Scientist: The target is a DUF3263 domain-containing protein from Actinomycetes, with this sequence: MPCQDELSAEERAILEVETSWWTIAATKERAIEQRLGISTTRYYLLLSQLLDDERAWHYDPPLIGRLRDLRDQRLAERGSTVFPENSHIR

The starting design is a nanobody: QVQLVESGGGLVQAGGSLRLSCAASGRTSRIIVMGWFRQAPGKEREFVAAIPWSGDNTYYADSVKGRFTISRDNAKNTVYLQMNSLKPEDTAVYYCAAIVPDSDSNDPLGQTLYWGQGTQVTVSS

Here is the predicted structure of the unmutated complex.
């Protein structure tokens, strides 16, 4: 039954923002507010959960693949700096 | 980090055509999307067209569909906006934009824009 595995309207809106937010507003933060009415902190929490969600992968594999690659690339750029990983050292 | 330089603006009669160019320089390897916005006096800047740096998808505002065409030349780090069938309401400053990952964001999927200086397009009736 295809409806059992469907993303919610909110989950689909998050993926719409990731696909083409510039069509909604001139900044990503404004597009998030206008399309979803939630904080950027809440948005990225939900997005991170979606990236690990099998339902989202099956809904749009190229999008989820691209977003995972961008995430990994950005985190690798941050990790190229040698730091102690203890919180008190940072 | 990314610098954008627009060219090709000017004065044109209604029904005429113009072609805008935007050359990107600096850290261009991080560009995800390039596009065009426009701003008429006293109005908010509005989306016109966008083209992802890879893939075939292009995006247009409804007011320009069928009249404007966005394209890119990746070897030159340049995007173009072909504007046909121009109307007086197309009069605006046209800004090139490049969407990149936001290096100042705590979120790895944060994004920001770099803007060009703008080029004036004036369509006389």
């Amino acid at each position: 039954m295809p409806c059992q595995d469907e993303l919610s309207a909110e989950e689909r809106a998050i993926l719409e923002v990731e696909t083409s937010w510039w069509t909604i507003a001139a900044t990503k933060e404004r597009a998030i507010e206008q399309r979803l009415g939630i904080s950027t902190t809440r948005y990225y929490l939900l997005l991170s959960q979606l990236l690990d969600d099998e339902r989202a992968w099956h809904y749009d594999p190229p999008l989820i693949g691209r977003l995972r690659d961008l995430r990994d690339q950005r985190l690798a750029e941050r990790g190229s700096t040698v730091f102690p990983e203890n919180s008190h050292i940072r | 980090q990314v610098q954008l330089v627009e060219s090709g603006g000017g004065l044109v009669q209604a029904g005429g055509s113009l072609r805008l160019s935007c050359a990107a320089s600096g850290r261009t390897s991080r560009i995800i999307v390039m596009g065009w916005f426009r701003q008429a006096p006293g109005k908010e800047r509005e989306f016109v067209a966008a083209i992802p740096w890879s893939g075939d998808n292009t995006y247009y505002a409804d007011s320009v569909k069928g009249r404007f065409t966005i394209s890119r030349d990746n070897a030159k780090n340049t995007v173009y906006l072909q504007m046909n069938s121009l109307k007086p309401e197309d009069t605006a400053v046209y800004y090139c934009a490049a969407i990149v990952p936001d290096s100042d964001s705590n979120d790895p999927l944060g994004q920001t824009l770099y803007w060009g200086q703008g080029t004036q397009v004036t369509v006389s009736s």

Numbering is sequential along each chain, without an antibody scheme. How does the nanobody sit?

Colleague: Every structure and binding outcome here is computed rather than measured. The binder covers two patches. Its Val33, Phe47, Ala50, Tyr59 and Ile99 gather around target Trp22, while its Gln111 hydrogen-bonds to neighbouring Trp21. Its CDR3 loop also reaches across to the target helices bearing Tyr44, Leu47 and the stretch from Leu67 to Arg78.

Scientist: Tell me what Y59I in CDR2, together with Q111M in CDR3, does to affinity.

Colleague: The pair lowers predicted affinity sharply. Binder Tyr59 originally lies against target Ser20, Trp22 and Thr23. Isoleucine lacks its broad ring, and methionine lacks the amide that lets Gln111 bond to target Trp21. Either loss could matter, but this design has no reliable modelled placement, so its contacts cannot be read.

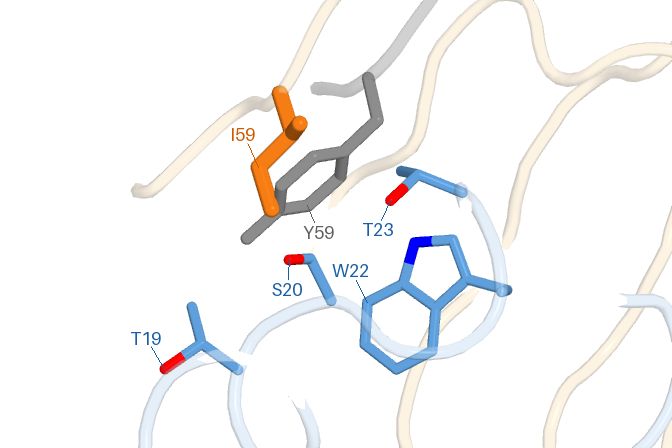
Y59I, with the old side chain in gray, the new one in orange, and target Thr19, Ser20, Trp22 and Thr23 in blue. Throughout, dashed lines are the polar contacts of just the one model drawn; the description keeps to bonds found in a majority of the models.

Scientist: How does L109F, in CDR3, compare with the baseline, our best design so far?

Colleague: Its predicted affinity falls far short. Binder Leu109 sits among target Leu47, Leu67, Leu70 and Arg71, with its backbone bonded to target Lys28. Phenylalanine keeps that bond and reaches target Tyr44 and Leu51, but leaves Leu70. Binder Pro108 also loses target Arg71 and Arg74. The ring probably displaces the loop, and new hydrogen bonds from binder Asp107 don't compensate.

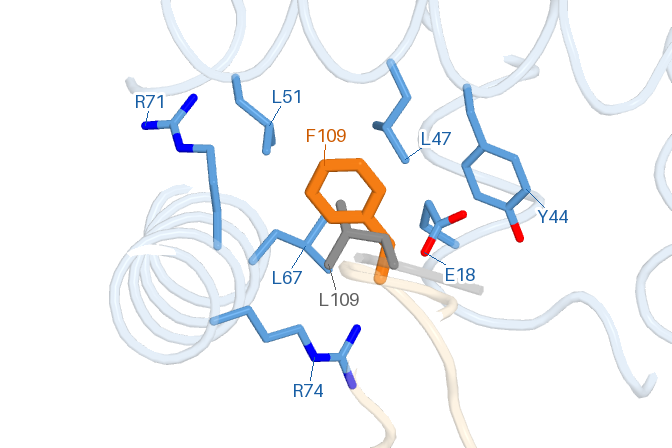
L109F among target Tyr44, Leu47, Leu51, Leu67 and Arg71.

Scientist: Is the L113W design a stronger or weaker binder than the baseline?

Colleague: Weaker, as modelled. Leu113, late in CDR3, touches target Trp21 and Ala26. Tryptophan trades Ala26 for Trp22, and binder Phe37 loses Ala26 too. The large ring may crowd this corner.

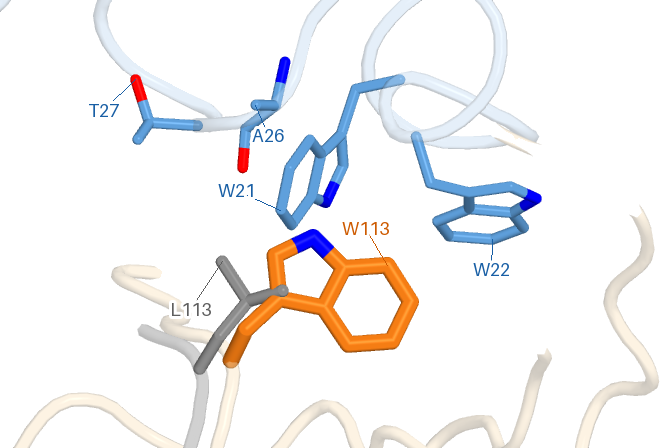
L113W beside target Trp21, Trp22 and Ala26.

Scientist: Comment on whether N106Q, in CDR3, favours or disfavours binding.

Colleague: It is predicted to do neither, so Asn106 stays. Both residues hydrogen-bond to target Arg78 through the backbone, which presumably makes the extra side-chain length unimportant.

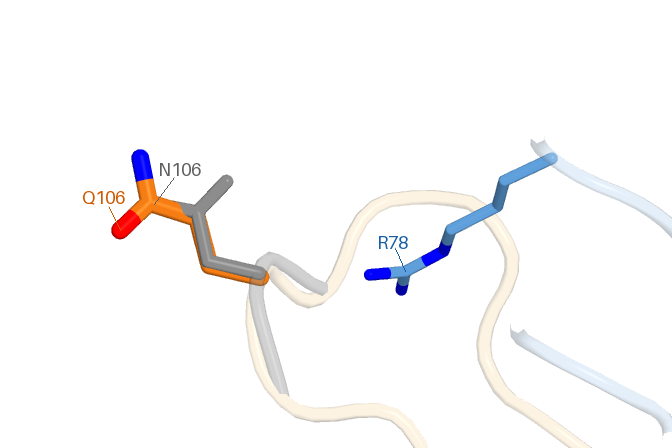
N106Q next to target Arg78.

Scientist: What does I99E, at the start of CDR3, do to affinity?

Colleague: It leaves computed affinity about the same. Like isoleucine, glutamate rests against target Trp21 and Trp22, and it adds hydrogen bonds to both. The cost of taking a charged group out of water may cancel that gain. The baseline keeps Ile99.

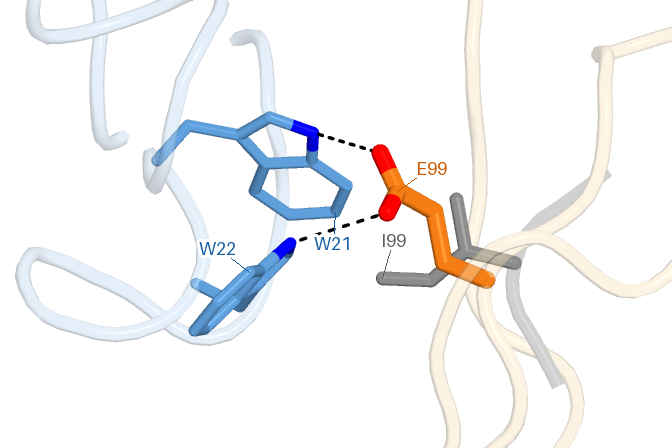
I99E with target Trp21 and Trp22.

Scientist: I would like to know how L109Q compares with the baseline.

Colleague: It falls short in predicted affinity. Glutamine preserves the backbone bond to target Lys28, touches Tyr44 and bonds to the backbone of Leu67, but gives up Leu70 and Arg71. A polar amide is probably a poor match for a pocket lined with leucines.

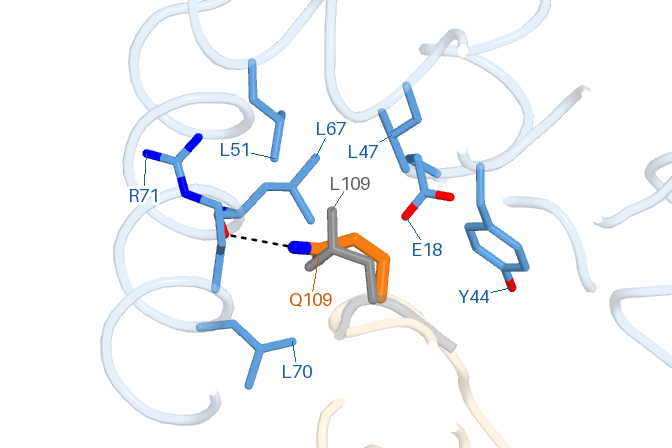
L109Q among target Tyr44, Leu47, Leu67, Leu70 and Arg71.

Scientist: Does P108D, one position earlier, make a stronger or weaker binder?

Colleague: A weaker one, by prediction. Binder Pro108 nestles against target Arg71, Arg74 and Leu75. Aspartate retains all three and adds a salt bridge to target Arg78, so the contacts don't explain the drop. Proline restricts the backbone, and its value may lie in holding the loop's shape.

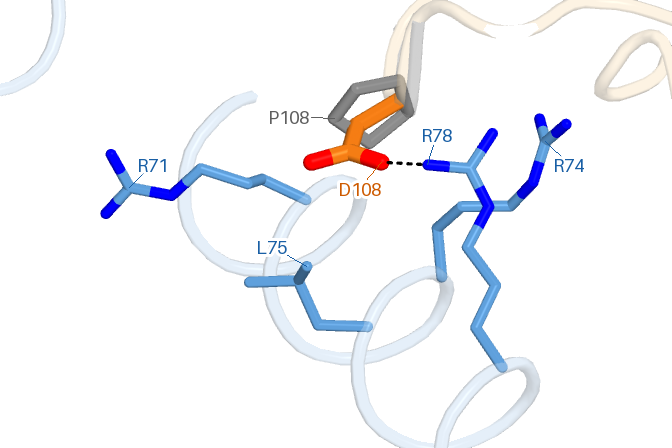
P108D facing target Arg71, Arg74, Leu75 and Arg78.

Scientist: Does D107W, also in CDR3, favour or disfavour binding?

Colleague: It favours predicted binding and becomes the baseline. Binder Asp107 leans on target Tyr44, whereas tryptophan covers both Tyr44 and Thr41. Elsewhere, binder Gln111 gains contact with target Lys28, and Pro108 slips off target Arg74. A broad aromatic face plausibly suits this uncharged stretch of helix better than a small carboxylate does.

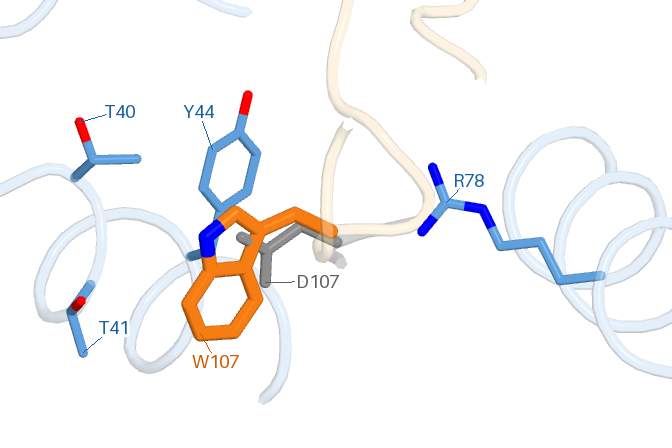
D107W near target Thr40, Thr41, Tyr44 and Arg78.

Scientist: Tell me what R30H in CDR1, combined with L109I, does to affinity.

Colleague: It lowers modelled affinity greatly. In this baseline, binder Arg30 forms a salt bridge with target Glu77, which histidine only grazes. Ile109 reaches target Tyr44 and Leu51, but loses Leu67, Leu70 and the backbone bond to Lys28. Isoleucine branches closer to the backbone than leucine and may seat differently, though this design cannot separate the two swaps.

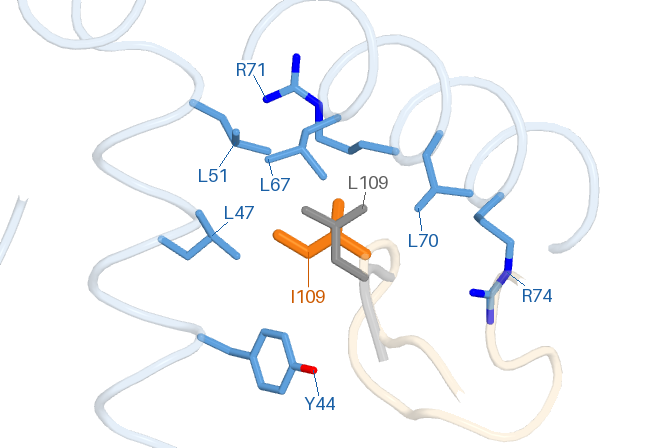
L109I among target Tyr44, Leu47, Leu51, Leu67, Leu70 and Arg71.

Scientist: How does L113M measure up against the baseline?

Colleague: It outperforms it in predicted affinity and is carried forward with Trp107. Leucine and methionine both touch target Trp21 here, and binder Gln111 loses its contact with target Lys28, so the contacts offer no clear reason. Perhaps a flexible, unbranched chain settles against the ring more comfortably than leucine or bulky tryptophan can.

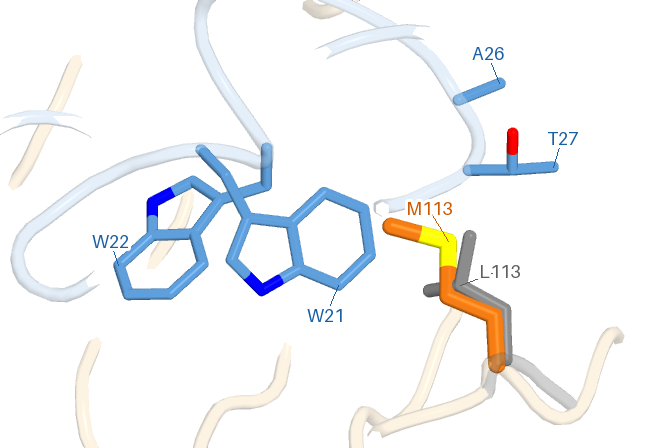
L113M beside target Trp21, Trp22 and Ala26.

Scientist: Is the Y59L design stronger or weaker?

Colleague: It is expected to bind more weakly. Binder Tyr59 spreads over target Ser20, Trp22 and Thr23, while leucine hardly reaches them. Being hydrophobic seems insufficient at this CDR2 position, where the ring's length and flat face probably count.

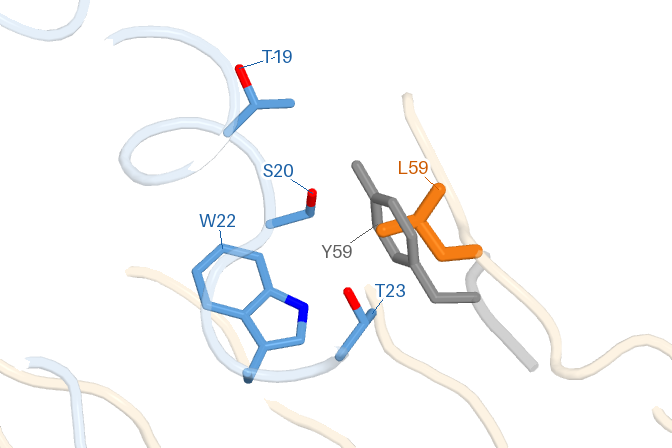
Y59L alongside target Ser20, Trp22 and Thr23.

Scientist: Comment on whether S105W, in CDR3, helps or hinders binding.

Colleague: Neither, in the prediction, and Ser105 stays. Tryptophan keeps serine's backbone bond to target Arg78 and adds contact with Arg74, Glu77 and Arg78. However, binder Asn106 loses its own bond to Arg78. The changes may offset each other, or covering these flexible, charged side chains may simply earn little.

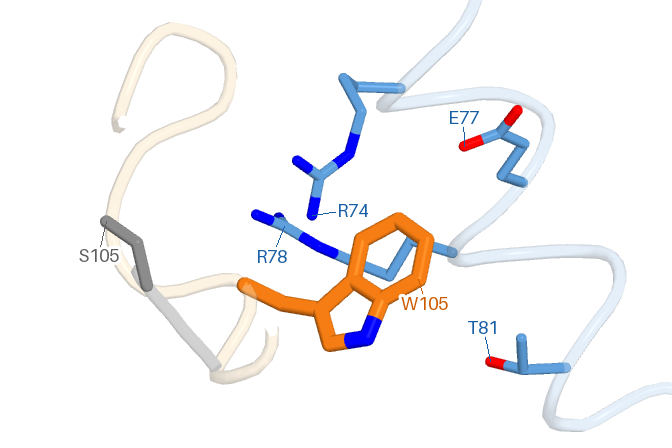
S105W near target Arg74, Glu77 and Arg78.

Scientist: What does L109F do to affinity now that Trp107 and Met113 are present?

Colleague: It lowers predicted affinity again. This time phenylalanine keeps all of leucine's partners and adds target Tyr44 and Leu51. But binder Pro108 shifts from target Arg71 to Arg74, binder Pro101 loses Arg74, and binder Asn106 loses its bond to Arg78. Filling the pocket further appears to disturb the surrounding loop.

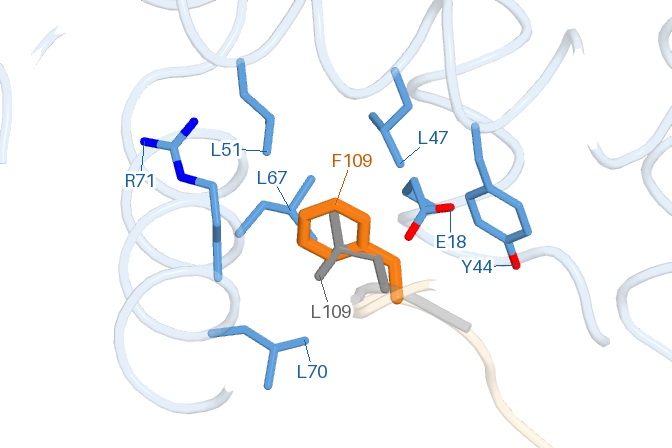
L109F with target Tyr44, Leu47, Leu51, Leu67, Leu70 and Arg71.

Scientist: How does P108H compare with the baseline?

Colleague: Its computed affinity falls far below. Proline here rests on target Arg71 and Leu75. Histidine keeps Leu75 but exchanges Arg71 for Arg74, where it also makes a backbone bond. The bond to target Arg78 passes from binder Asn106 to Ser103. That suggests a rearranged loop and, as with aspartate, a structural role for proline.

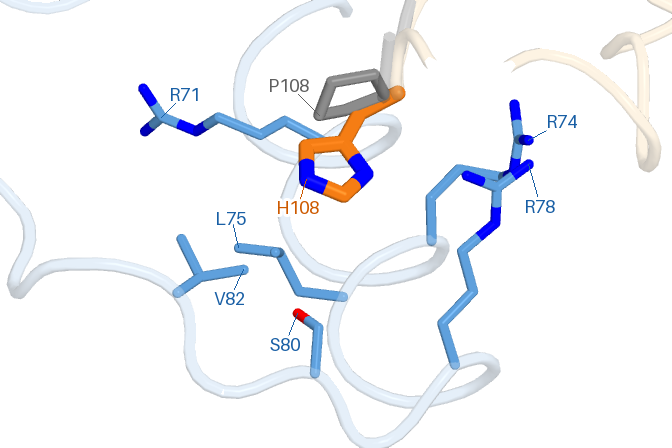
P108H facing target Arg71, Arg74, Leu75 and Arg78.

Scientist: Is the binder stronger or weaker with R30T?

Colleague: Neither; it is predicted to be about on par, and Arg30 stays. Threonine gives up the salt bridge to target Glu77 and makes no lasting contact, so that bridge seems to contribute little. This hints that L109I was the costlier partner of R30H, although histidine itself isn't tested alone.

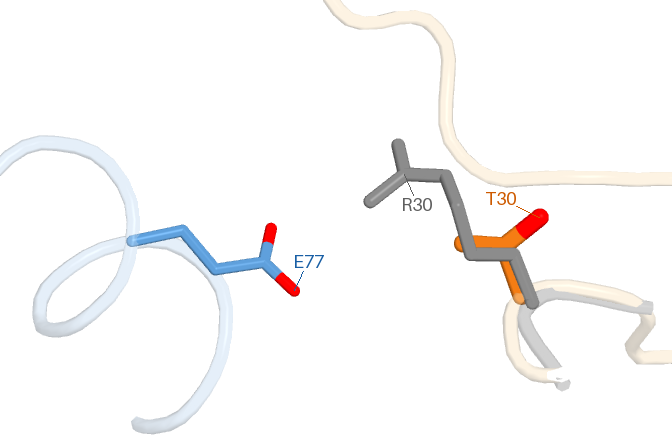
R30T with target Glu77.

Scientist: Do the CDR3 swaps S103E and G110A together favour or disfavour binding?

Colleague: They favour modelled binding, and both are kept. Binder Gly110 only brushes target Tyr44, whereas alanine sets a methyl group against it and may stiffen the loop. Glu103, like serine, scarcely meets target Arg74, though its charge could suit that arginine-rich helix. A salt bridge also appears between binder framework Glu44 and target Arg30. Neither swap can take the credit alone.

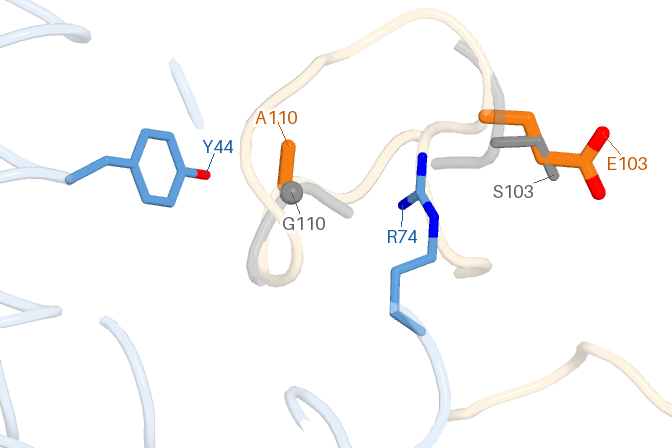
G110A and S103E with target Tyr44 and Arg74.

Scientist: Tell me what I99A with M113I does to affinity.

Colleague: It lowers predicted affinity steeply. Binder Ile99 spans target Trp21 and Trp22, but alanine reaches only Trp22. Ile113 touches both rings, where methionine touches just Trp21. Meanwhile binder Phe37 loses target Ala26, binder Tyr59 loses Trp22, and the framework salt bridge breaks. New CDR1 contacts with target Leu70 and Glu77 suggest that the nanobody shifts, and either swap could be responsible.

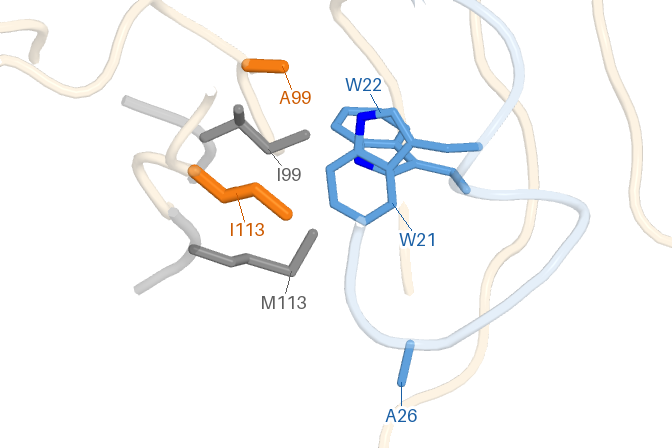
M113I and I99A beside target Trp21, Trp22 and Ala26.

Scientist: Which design is best overall?

Colleague: The one carrying S103E, D107W, G110A and L113M. It is predicted to bind far better than the starting design, with a confidently modelled interface. Its sequence is: QVQLVESGGGLVQAGGSLRLSCAASGRTSRIIVMGWFRQAPGKEREFVAAIPWSGDNTYYADSVKGRFTISRDNAKNTVYLQMNSLKPEDTAVYYCAAIVPDEDSNWPLAQTMYWGQGTQVTVSS

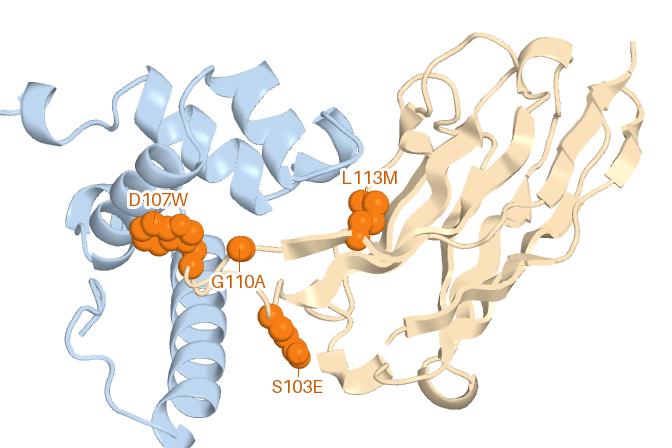
The final complex, with the target in pale blue, the binder in pale orange, and side chains that differ from the start as orange spheres.

Scientist: What does this target want from a binder?

Colleague: The predictions favour close, mostly hydrophobic fit at both patches. Around target Trp21 and Trp22, that means an aromatic ring at binder position 59 and flexible methionine at 113. Position 99 accepts isoleucine or glutamate, both long enough to reach the two rings. Gln111 supplies a hydrogen bond there, though its worth is never isolated.

Along the helices, they favour binder Trp107 against target Thr41 and Tyr44, proline at 108, and leucine at 109 in the leucine-lined pocket, its backbone bonded to target Lys28. Binder Ala110 and Glu103 are favoured as a pair, while positions 30, 105 and 106 tolerate the single swaps tried.

They argue against a bulkier or polar residue at binder 109, replacing Pro108, trading Tyr59 for an aliphatic side chain, or putting tryptophan at 113. Extra contacts alone are a poor guide, since a new salt bridge or a fuller pocket can still come with weaker predicted binding.